Researcher: The target is large ribosomal subunit protein bL25 from Escherichia coli.

Target sequence: MFTINAEVRKEQGKGASRRLRAANKFPAIIYGGKEAPLAIELDHDKVMNMQAKAEFYSEVLTIVVDGKEIKVKAQDVQRHPYKPKLQHIDFVRA

Starting minibinder: WRALLRRIAREMAASDDDFYPMSFRRMLGRWERLAADPGNAREAEAMAFDAYMLYEQWLELRRARQ

Folding the sequences together gives this model.
Amino acid sequence: MFTINAEVRKEQGKGASRRLRAANKFPAIIYGGKEAPLAIELDHDKVMNMQAKAEFYSEVLTIVVDGKEIKVKAQDVQRHPYKPKLQHIDFVRA
Amino acid sequence: WRALLRRIAREMAASDDDFYPMSFRRMLGRWERLAADPGNAREAEAMAFDAYMLYEQWLELRRARQ
Repeated sequence: MFTINAEVRKEQGKGASRRLRAANKFPAIIYGGKEAPLAIELDHDKVMNMQAKAEFYSEVLTIVVDGKEIKVKAQDVQRHPYKPKLQHIDFVRA
Repeated sequence: WRALLRRIAREMAASDDDFYPMSFRRMLGRWERLAADPGNAREAEAMAFDAYMLYEQWLELRRARQ
């Protein structure tokens, strides 16, 4: 069972990206399920440790954002080509 | 959908923003893979609709910065 704490992304622009990465976070998107897409930010190291287990990609995950729980599956993962870093994850509502 | 979504992708890529344009580009790529096979028509349309909703959210966030 995986529970991921997330924050809704509210800032845009070049400086916002750099601040996010400096805080060791990365962006993700939740879509599907007849609801509007939701752009979020995730803690990089916590998610990296979770996704090291194969069950992360086969099980339904719970994302907690703004006090609400969203059931999702990992749809696609963008990784850094030369470093052990996550770039972006697509989640689809389950 | 193709011409519209590709035009949106160019508009978003021309901005200084990065997170919504990055997410949109991922969604467009998935849409293109789905749309290449007529058997995926329903899923492709749903993906296109979700991508368009993301674009409208991005437009709202940009207006809020005004």

Modeller: Every structure here is computed, and every verdict on binding is a prediction from a modelled interface score, not a measurement.

Researcher: What happens with E45L, at a position in binder helix 3 that has no steady target contact?

Modeller: The modelled interface improves, and the replacement is kept. Leucine makes no steady contact either. Binder R30 gains packing against target Y31 while binder R26 loses its hydrogen bond to target Q78, which leaves the gain without a clear explanation.

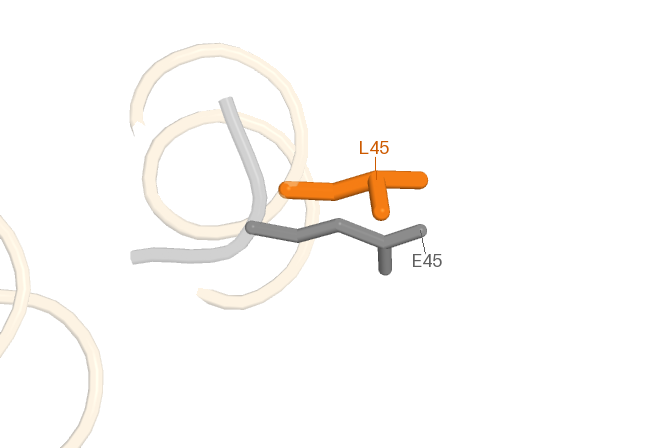
E45L, with the old side chain gray and the new one orange; target residues, otherwise blue, are too distant to appear. The close-ups each come from a single predicted structure, whose polar contacts are dashed; only those that persist from model to model count as bonds in the text.

Researcher: D50 in binder helix 3 hydrogen-bonds to the backbone of target G32. How does D50S fare?

Modeller: It is inferior by the score to the best design so far. Serine only grazes target G32 and P37, and is probably too short to preserve the bond.

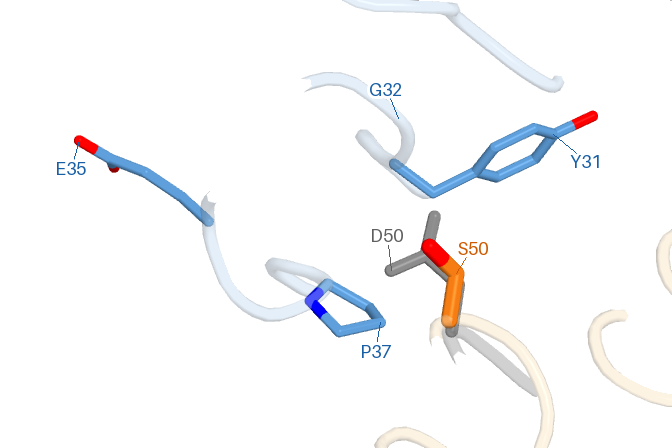
D50S beside target Y31, G32, E35 and P37.

Researcher: And M22P, where the helix 2 methionine rests against target H88?

Modeller: That is computed to be unfavorable. Proline has no steady contact, and binder S23 loses its packing on target I29. Binder R26 gains polar bonds to target Q78, H88 and D90, but these apparently do not offset the lost packing.

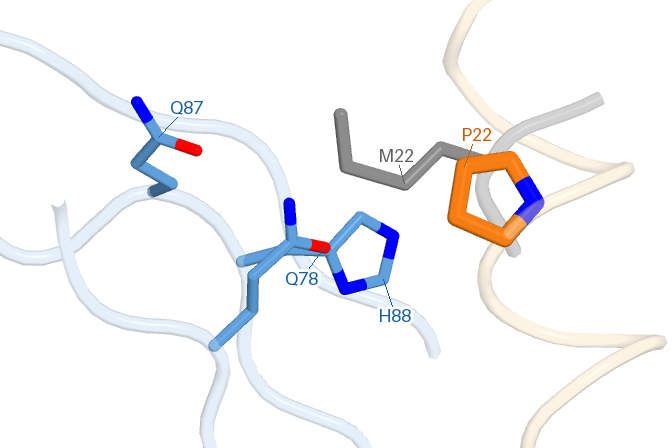
M22P near target Q78, Q87 and H88.

Researcher: What about R30K, L54V and L61D together? The arginine lies against target Y31 and Q75, the first leucine meets target P37, and the second brushes target K10 and Q12.

Modeller: The modelled interface deteriorates sharply, and the binder docks differently. Lysine forms salt bridges with target D76 and D90, valine meets target Q87, and aspartate hydrogen-bonds to target H80 and Y82. These contacts seem a poor substitute for the original arrangement, though no single replacement can be blamed.

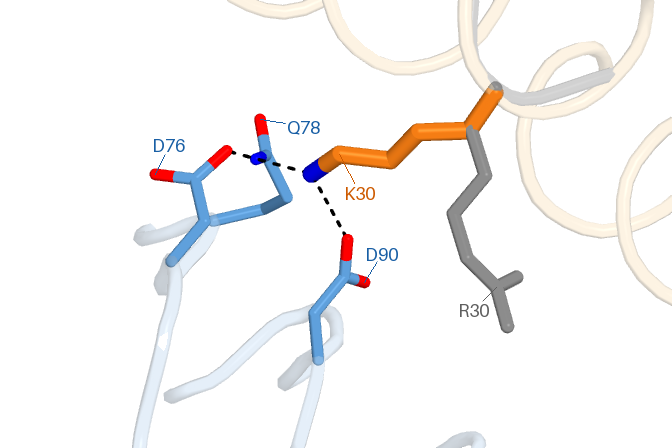
R30K near target D76, Q78 and D90, with the old binder laid onto the new pose.

Researcher: Q57 in binder helix 3 hydrogen-bonds to the backbone of target P37. What does Q57T do?

Modeller: The mutant is far inferior by the score and cannot be placed reliably on the target. Threonine is shorter and less suited to a helix, so it may fail to reach that backbone.

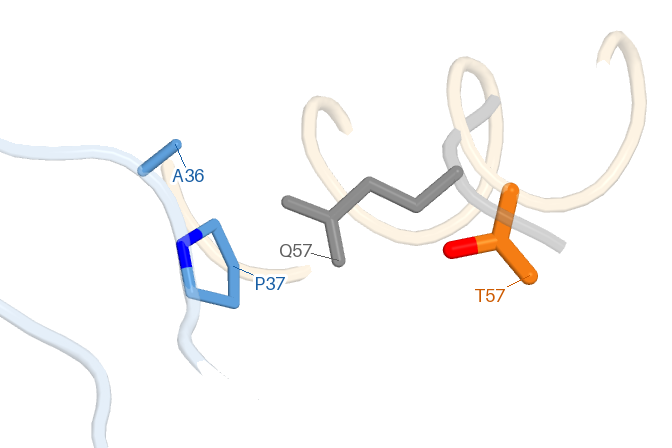
Q57T laid onto the earlier pose, beside target A36 and P37.

Researcher: How about D16E, M27I and R65A? The loop aspartate skims target G13 and K14, the helix 2 methionine contacts target Y31, and the helix 3 arginine hydrogen-bonds to the backbone of target Q12.

Modeller: Together they are computed to be strongly unfavorable. Glutamate grazes target K14 and isoleucine still meets target Y31, but alanine loses the backbone bond, and binder R30 leaves that tyrosine. Either loss could contribute.

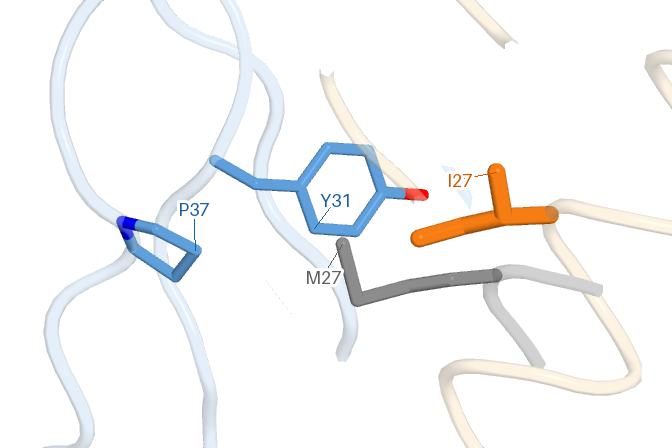
M27I beside target Y31 and P37.

Researcher: Binder loop residue F19 nestles among target R9, A16, S17, L20 and P27, with a backbone hydrogen bond to target Q12. What follows from F19P?

Modeller: The modelled interface deteriorates greatly. Proline contacts only target H88. It lacks both the broad aromatic ring and a backbone NH, so it probably cannot anchor the loop in the same way.

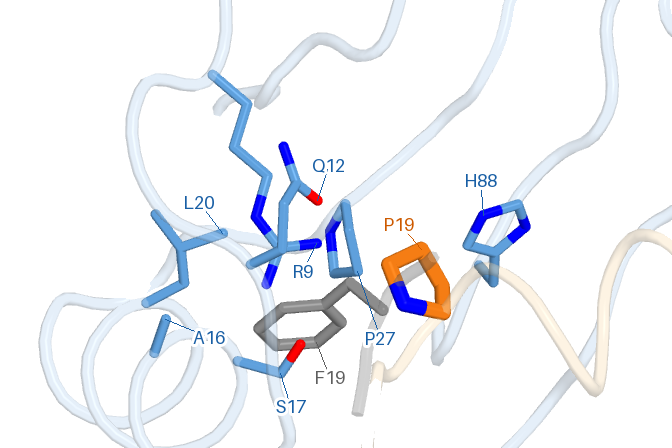
F19P among target R9, Q12, A16, S17, L20, P27 and H88.

Researcher: And M27R, replacing the methionine against target Y31?

Modeller: By the score it is far inferior, and no dependable docking emerges. A plausible reason is the cost of partly burying a charge where a nonpolar side chain covers the ring.

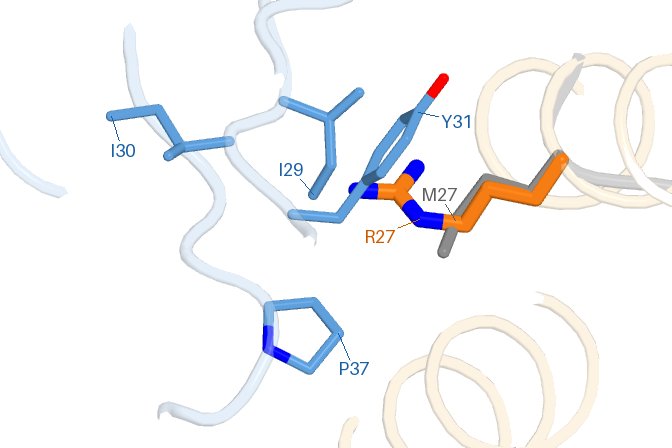
M27R laid onto the earlier pose, near target I29, I30, Y31 and P37.

Researcher: Q57Y and R65Q change the residues that hydrogen-bond to the target backbone at P37 and Q12, respectively. What is the prediction?

Modeller: The pair is computed to be highly unfavorable, and the binder's placement becomes uncertain. Tyrosine may crowd the target loop, or glutamine may fall short of its partner; their effects are not separated.

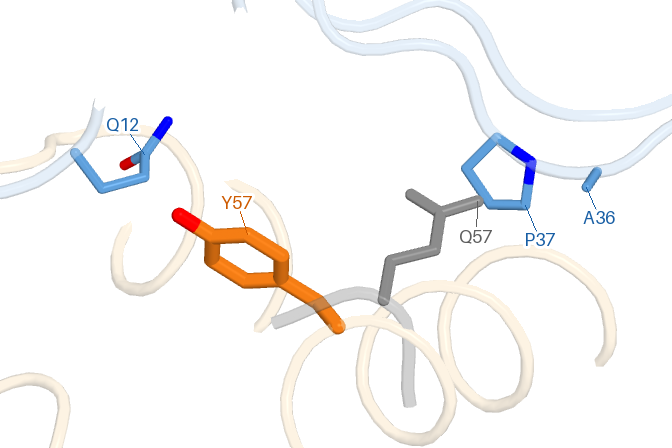
Q57Y laid onto the earlier pose, with target Q12, A36 and P37.

Researcher: What about R26L, where the helix 2 arginine leans on target Q78?

Modeller: The modelled interface deteriorates, so the best design so far still carries only E45L. Leucine contacts target Q78, H88 and D90, but this polar patch probably prefers a side chain that can donate hydrogen bonds and balance its charge.

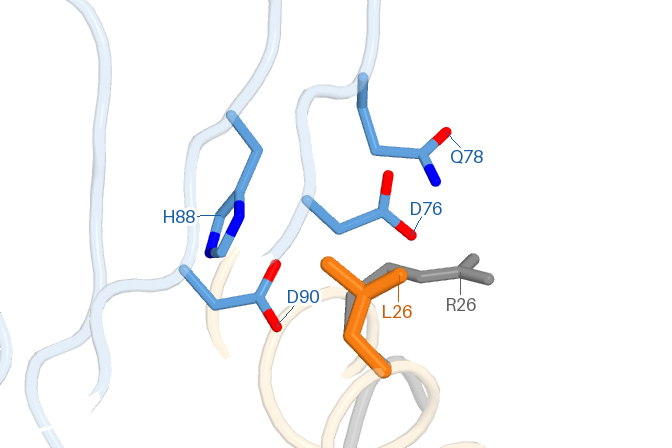
R26L facing target D76, Q78, H88 and D90.

Researcher: Suppose M22P comes with S23V and F49R. The methionine contacts target H88, the serine hydrogen-bonds to that histidine and touches target I29, and the helix 3 phenylalanine has no steady contact.

Modeller: This mutant is far superior by the score, and all three replacements carry forward. Valine sits against target I29, while proline and arginine make no steady contact. Binder F19 shifts from target S17 and L20 toward A28, I29 and A39. Better nonpolar packing on the target's strands may be the reason. Proline alone is computed to be unfavorable, so its companions evidently matter, but their shares are unknown.

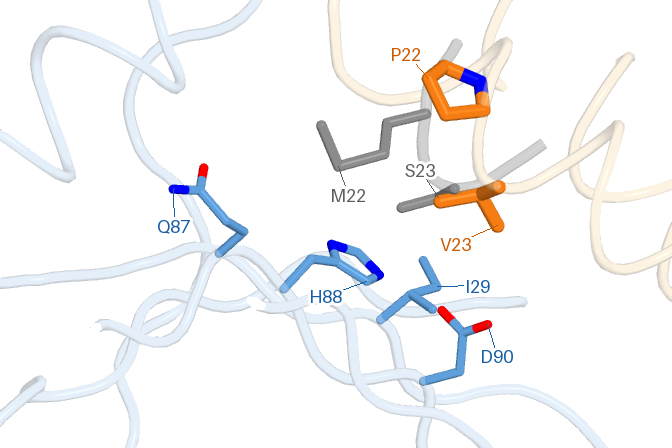
S23V and M22P near target I29, Q87, H88 and D90.

Researcher: Binder F19 now contacts target R9, P27, A28, I29, A39 and H88, and binder D50 rests on target Y31. How do F19M and D50N fare?

Modeller: They are computed to be unfavorable. Asparagine hydrogen-bonds to the target backbone at G32, G33 and E35, but methionine retains only target H88. The lost aromatic packing probably outweighs the added bonds.

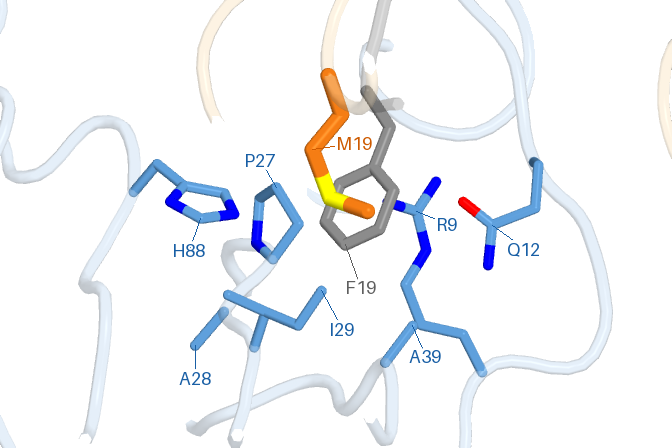
F19M among target R9, P27, A28, I29, A39 and H88.

Researcher: And P21A, V23L and M53R? The helix 2 proline has no steady contact, the valine meets target I29, and the helix 3 methionine meets target P37.

Modeller: That combination is inferior by the score. Leucine keeps target I29, and arginine lies along target A36 and P37. However, binder F19 loses target R9 and I29, and binder D18 loses its hydrogen bond to target S17. The larger leucine might displace that binder loop, though it is not tested alone.

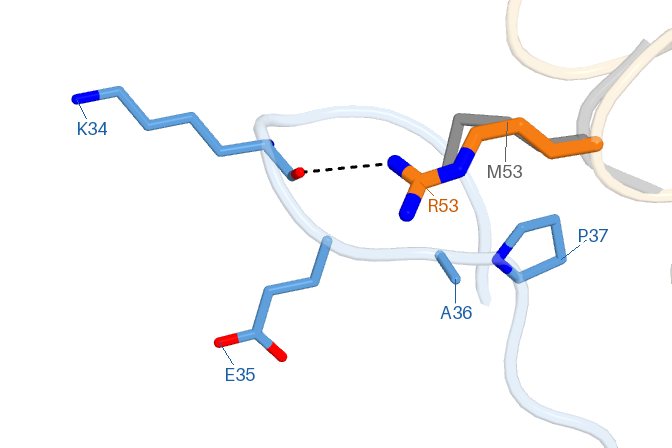
M53R beside target K34, E35, A36 and P37.

Researcher: In helix 3, what do M47L and E56Q do? The methionine touches target Y31, and the glutamate has no steady partner.

Modeller: The modelled interface improves, and both join the best design so far. Leucine still meets target Y31, glutamine has no steady contact, and binder D50 regains its bond to the backbone of target G32. The helix may sit better against that loop, through either replacement or both.

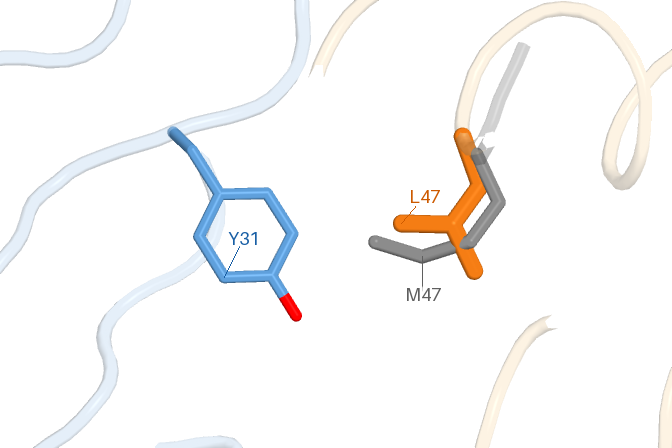
M47L beside target Y31.

Researcher: What about F19Y with D50L, changing the ring on the target patch around I29 and the aspartate bonded to target G32?

Modeller: The mutant is computed to be strongly unfavorable. Tyrosine hydrogen-bonds to target H88 and the A28 backbone but loses target R9 and I29. Leucine touches target G32 without a hydrogen bond, and binder L47 leaves target Y31. A shifted ring or an unsatisfied backbone group could be responsible.

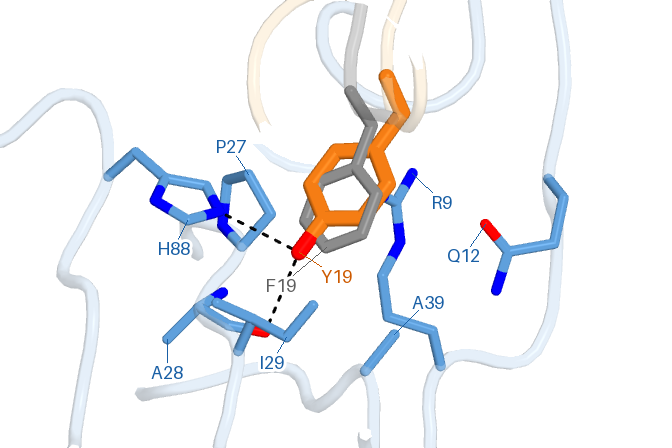
F19Y among target R9, P27, A28, I29, A39 and H88.

Researcher: How does D50S behave in this background, with the aspartate again bonded to target G32?

Modeller: The score is essentially unchanged, and aspartate stays. Serine only brushes target G32, G33 and P37, and binder R30 loses its hydrogen bond to target Y31. The replacements gained since the earlier serine mutant may make the backbone bond less important.

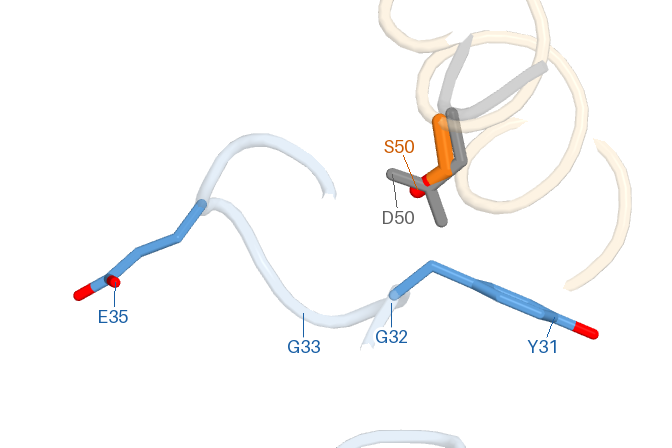
D50S near target Y31, G32, G33 and E35.

Researcher: Binder L54 and Q57 both press against target P37, and the glutamine also bonds to its backbone. What happens with L54F and Q57I?

Modeller: The modelled interface deteriorates severely, with no trustworthy placement. Phenylalanine may be too bulky here, and isoleucine's side chain cannot supply the hydrogen bond.

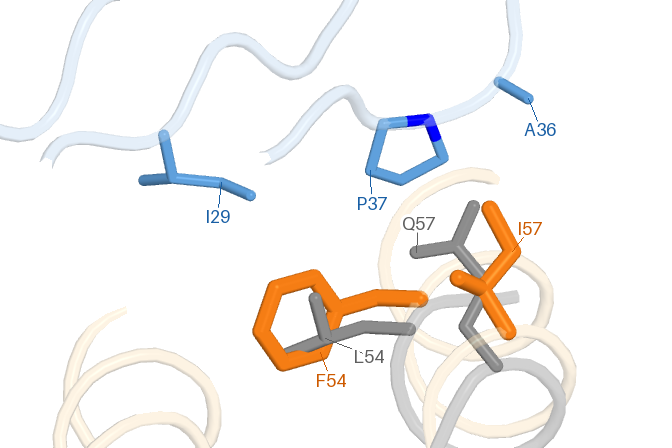
L54F and Q57I laid onto the earlier pose, near target I29, A36 and P37.

Researcher: And D17R with D50L? The first aspartate, in the loop, grazes target G13; the second bonds to target G32.

Modeller: The pair is far inferior by the score, and its docking is unresolved. Arginine may be repelled by the basic stretch around target K14, while leucine gives up hydrogen bonding, but no reliable contacts confirm either explanation.

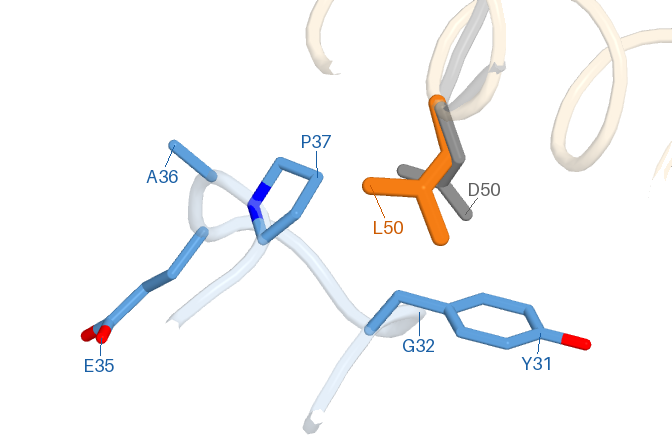
D50L laid onto the earlier pose, beside target Y31, G32, E35, A36 and P37.

Researcher: What of D18S, V23A and D50E? The two aspartates hydrogen-bond to target S17 and G32, respectively, and the valine rests on target I29.

Modeller: They are computed to be highly unfavorable. Serine and glutamate preserve both bonds, but alanine loses target I29. That missing packing is a plausible cause, though the other replacements may contribute.

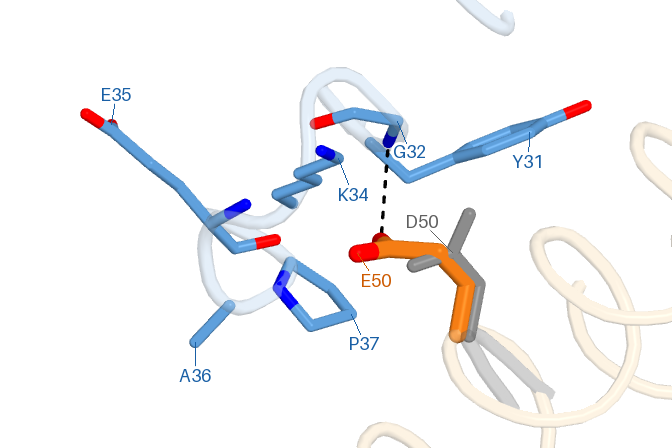
D50E near target Y31, G32, K34, E35, A36 and P37.

Researcher: Which design is best overall?

Modeller: The one carrying M22P, S23V, E45L, M47L, F49R and E56Q. It is far superior to the start by the score, and its interface is predicted with confidence.

Final sequence: WRALLRRIAREMAASDDDFYPPVFRRMLGRWERLAADPGNAREALALARDAYMLYQQWLELRRARQ

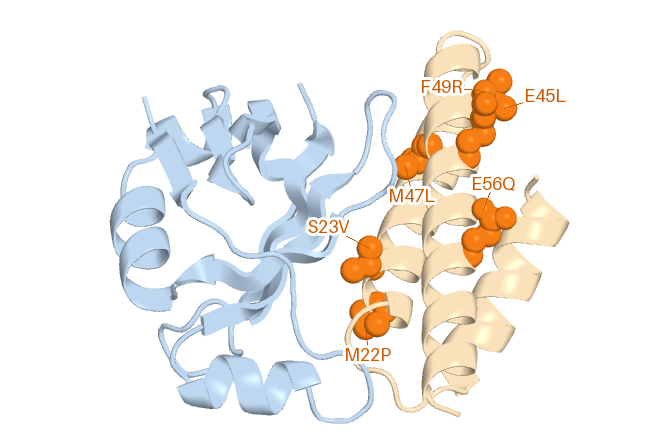
The final complex, with the target pale blue, the binder pale orange and side chains that differ from the start as orange spheres.

Researcher: What does this target want from a binder?

Modeller: The predictions favor nonpolar packing on its strands: phenylalanine at binder position 19 across target P27, A28, I29 and A39, valine at 23 against target I29, and methionine at 27 with leucine at 47 against target Y31. The support for binder V23 and L47 comes only from combined replacements.

Around that core, they favor binder R26 at the polar patch of target Q78, H88 and D90, binder R30 by target Y31 and Q75, and binder M53, L54 and Q57 around target P37, with the glutamine reaching its backbone. Binder D18 and D50 add hydrogen bonds to target S17 and G32, although serine at 50 is tolerated in the later background.

They argue against proline at binder position 19, leucine at 26, arginine at 27 and losing glutamine at 57. Extra hydrogen bonds do not appear to compensate when the central packing is disturbed.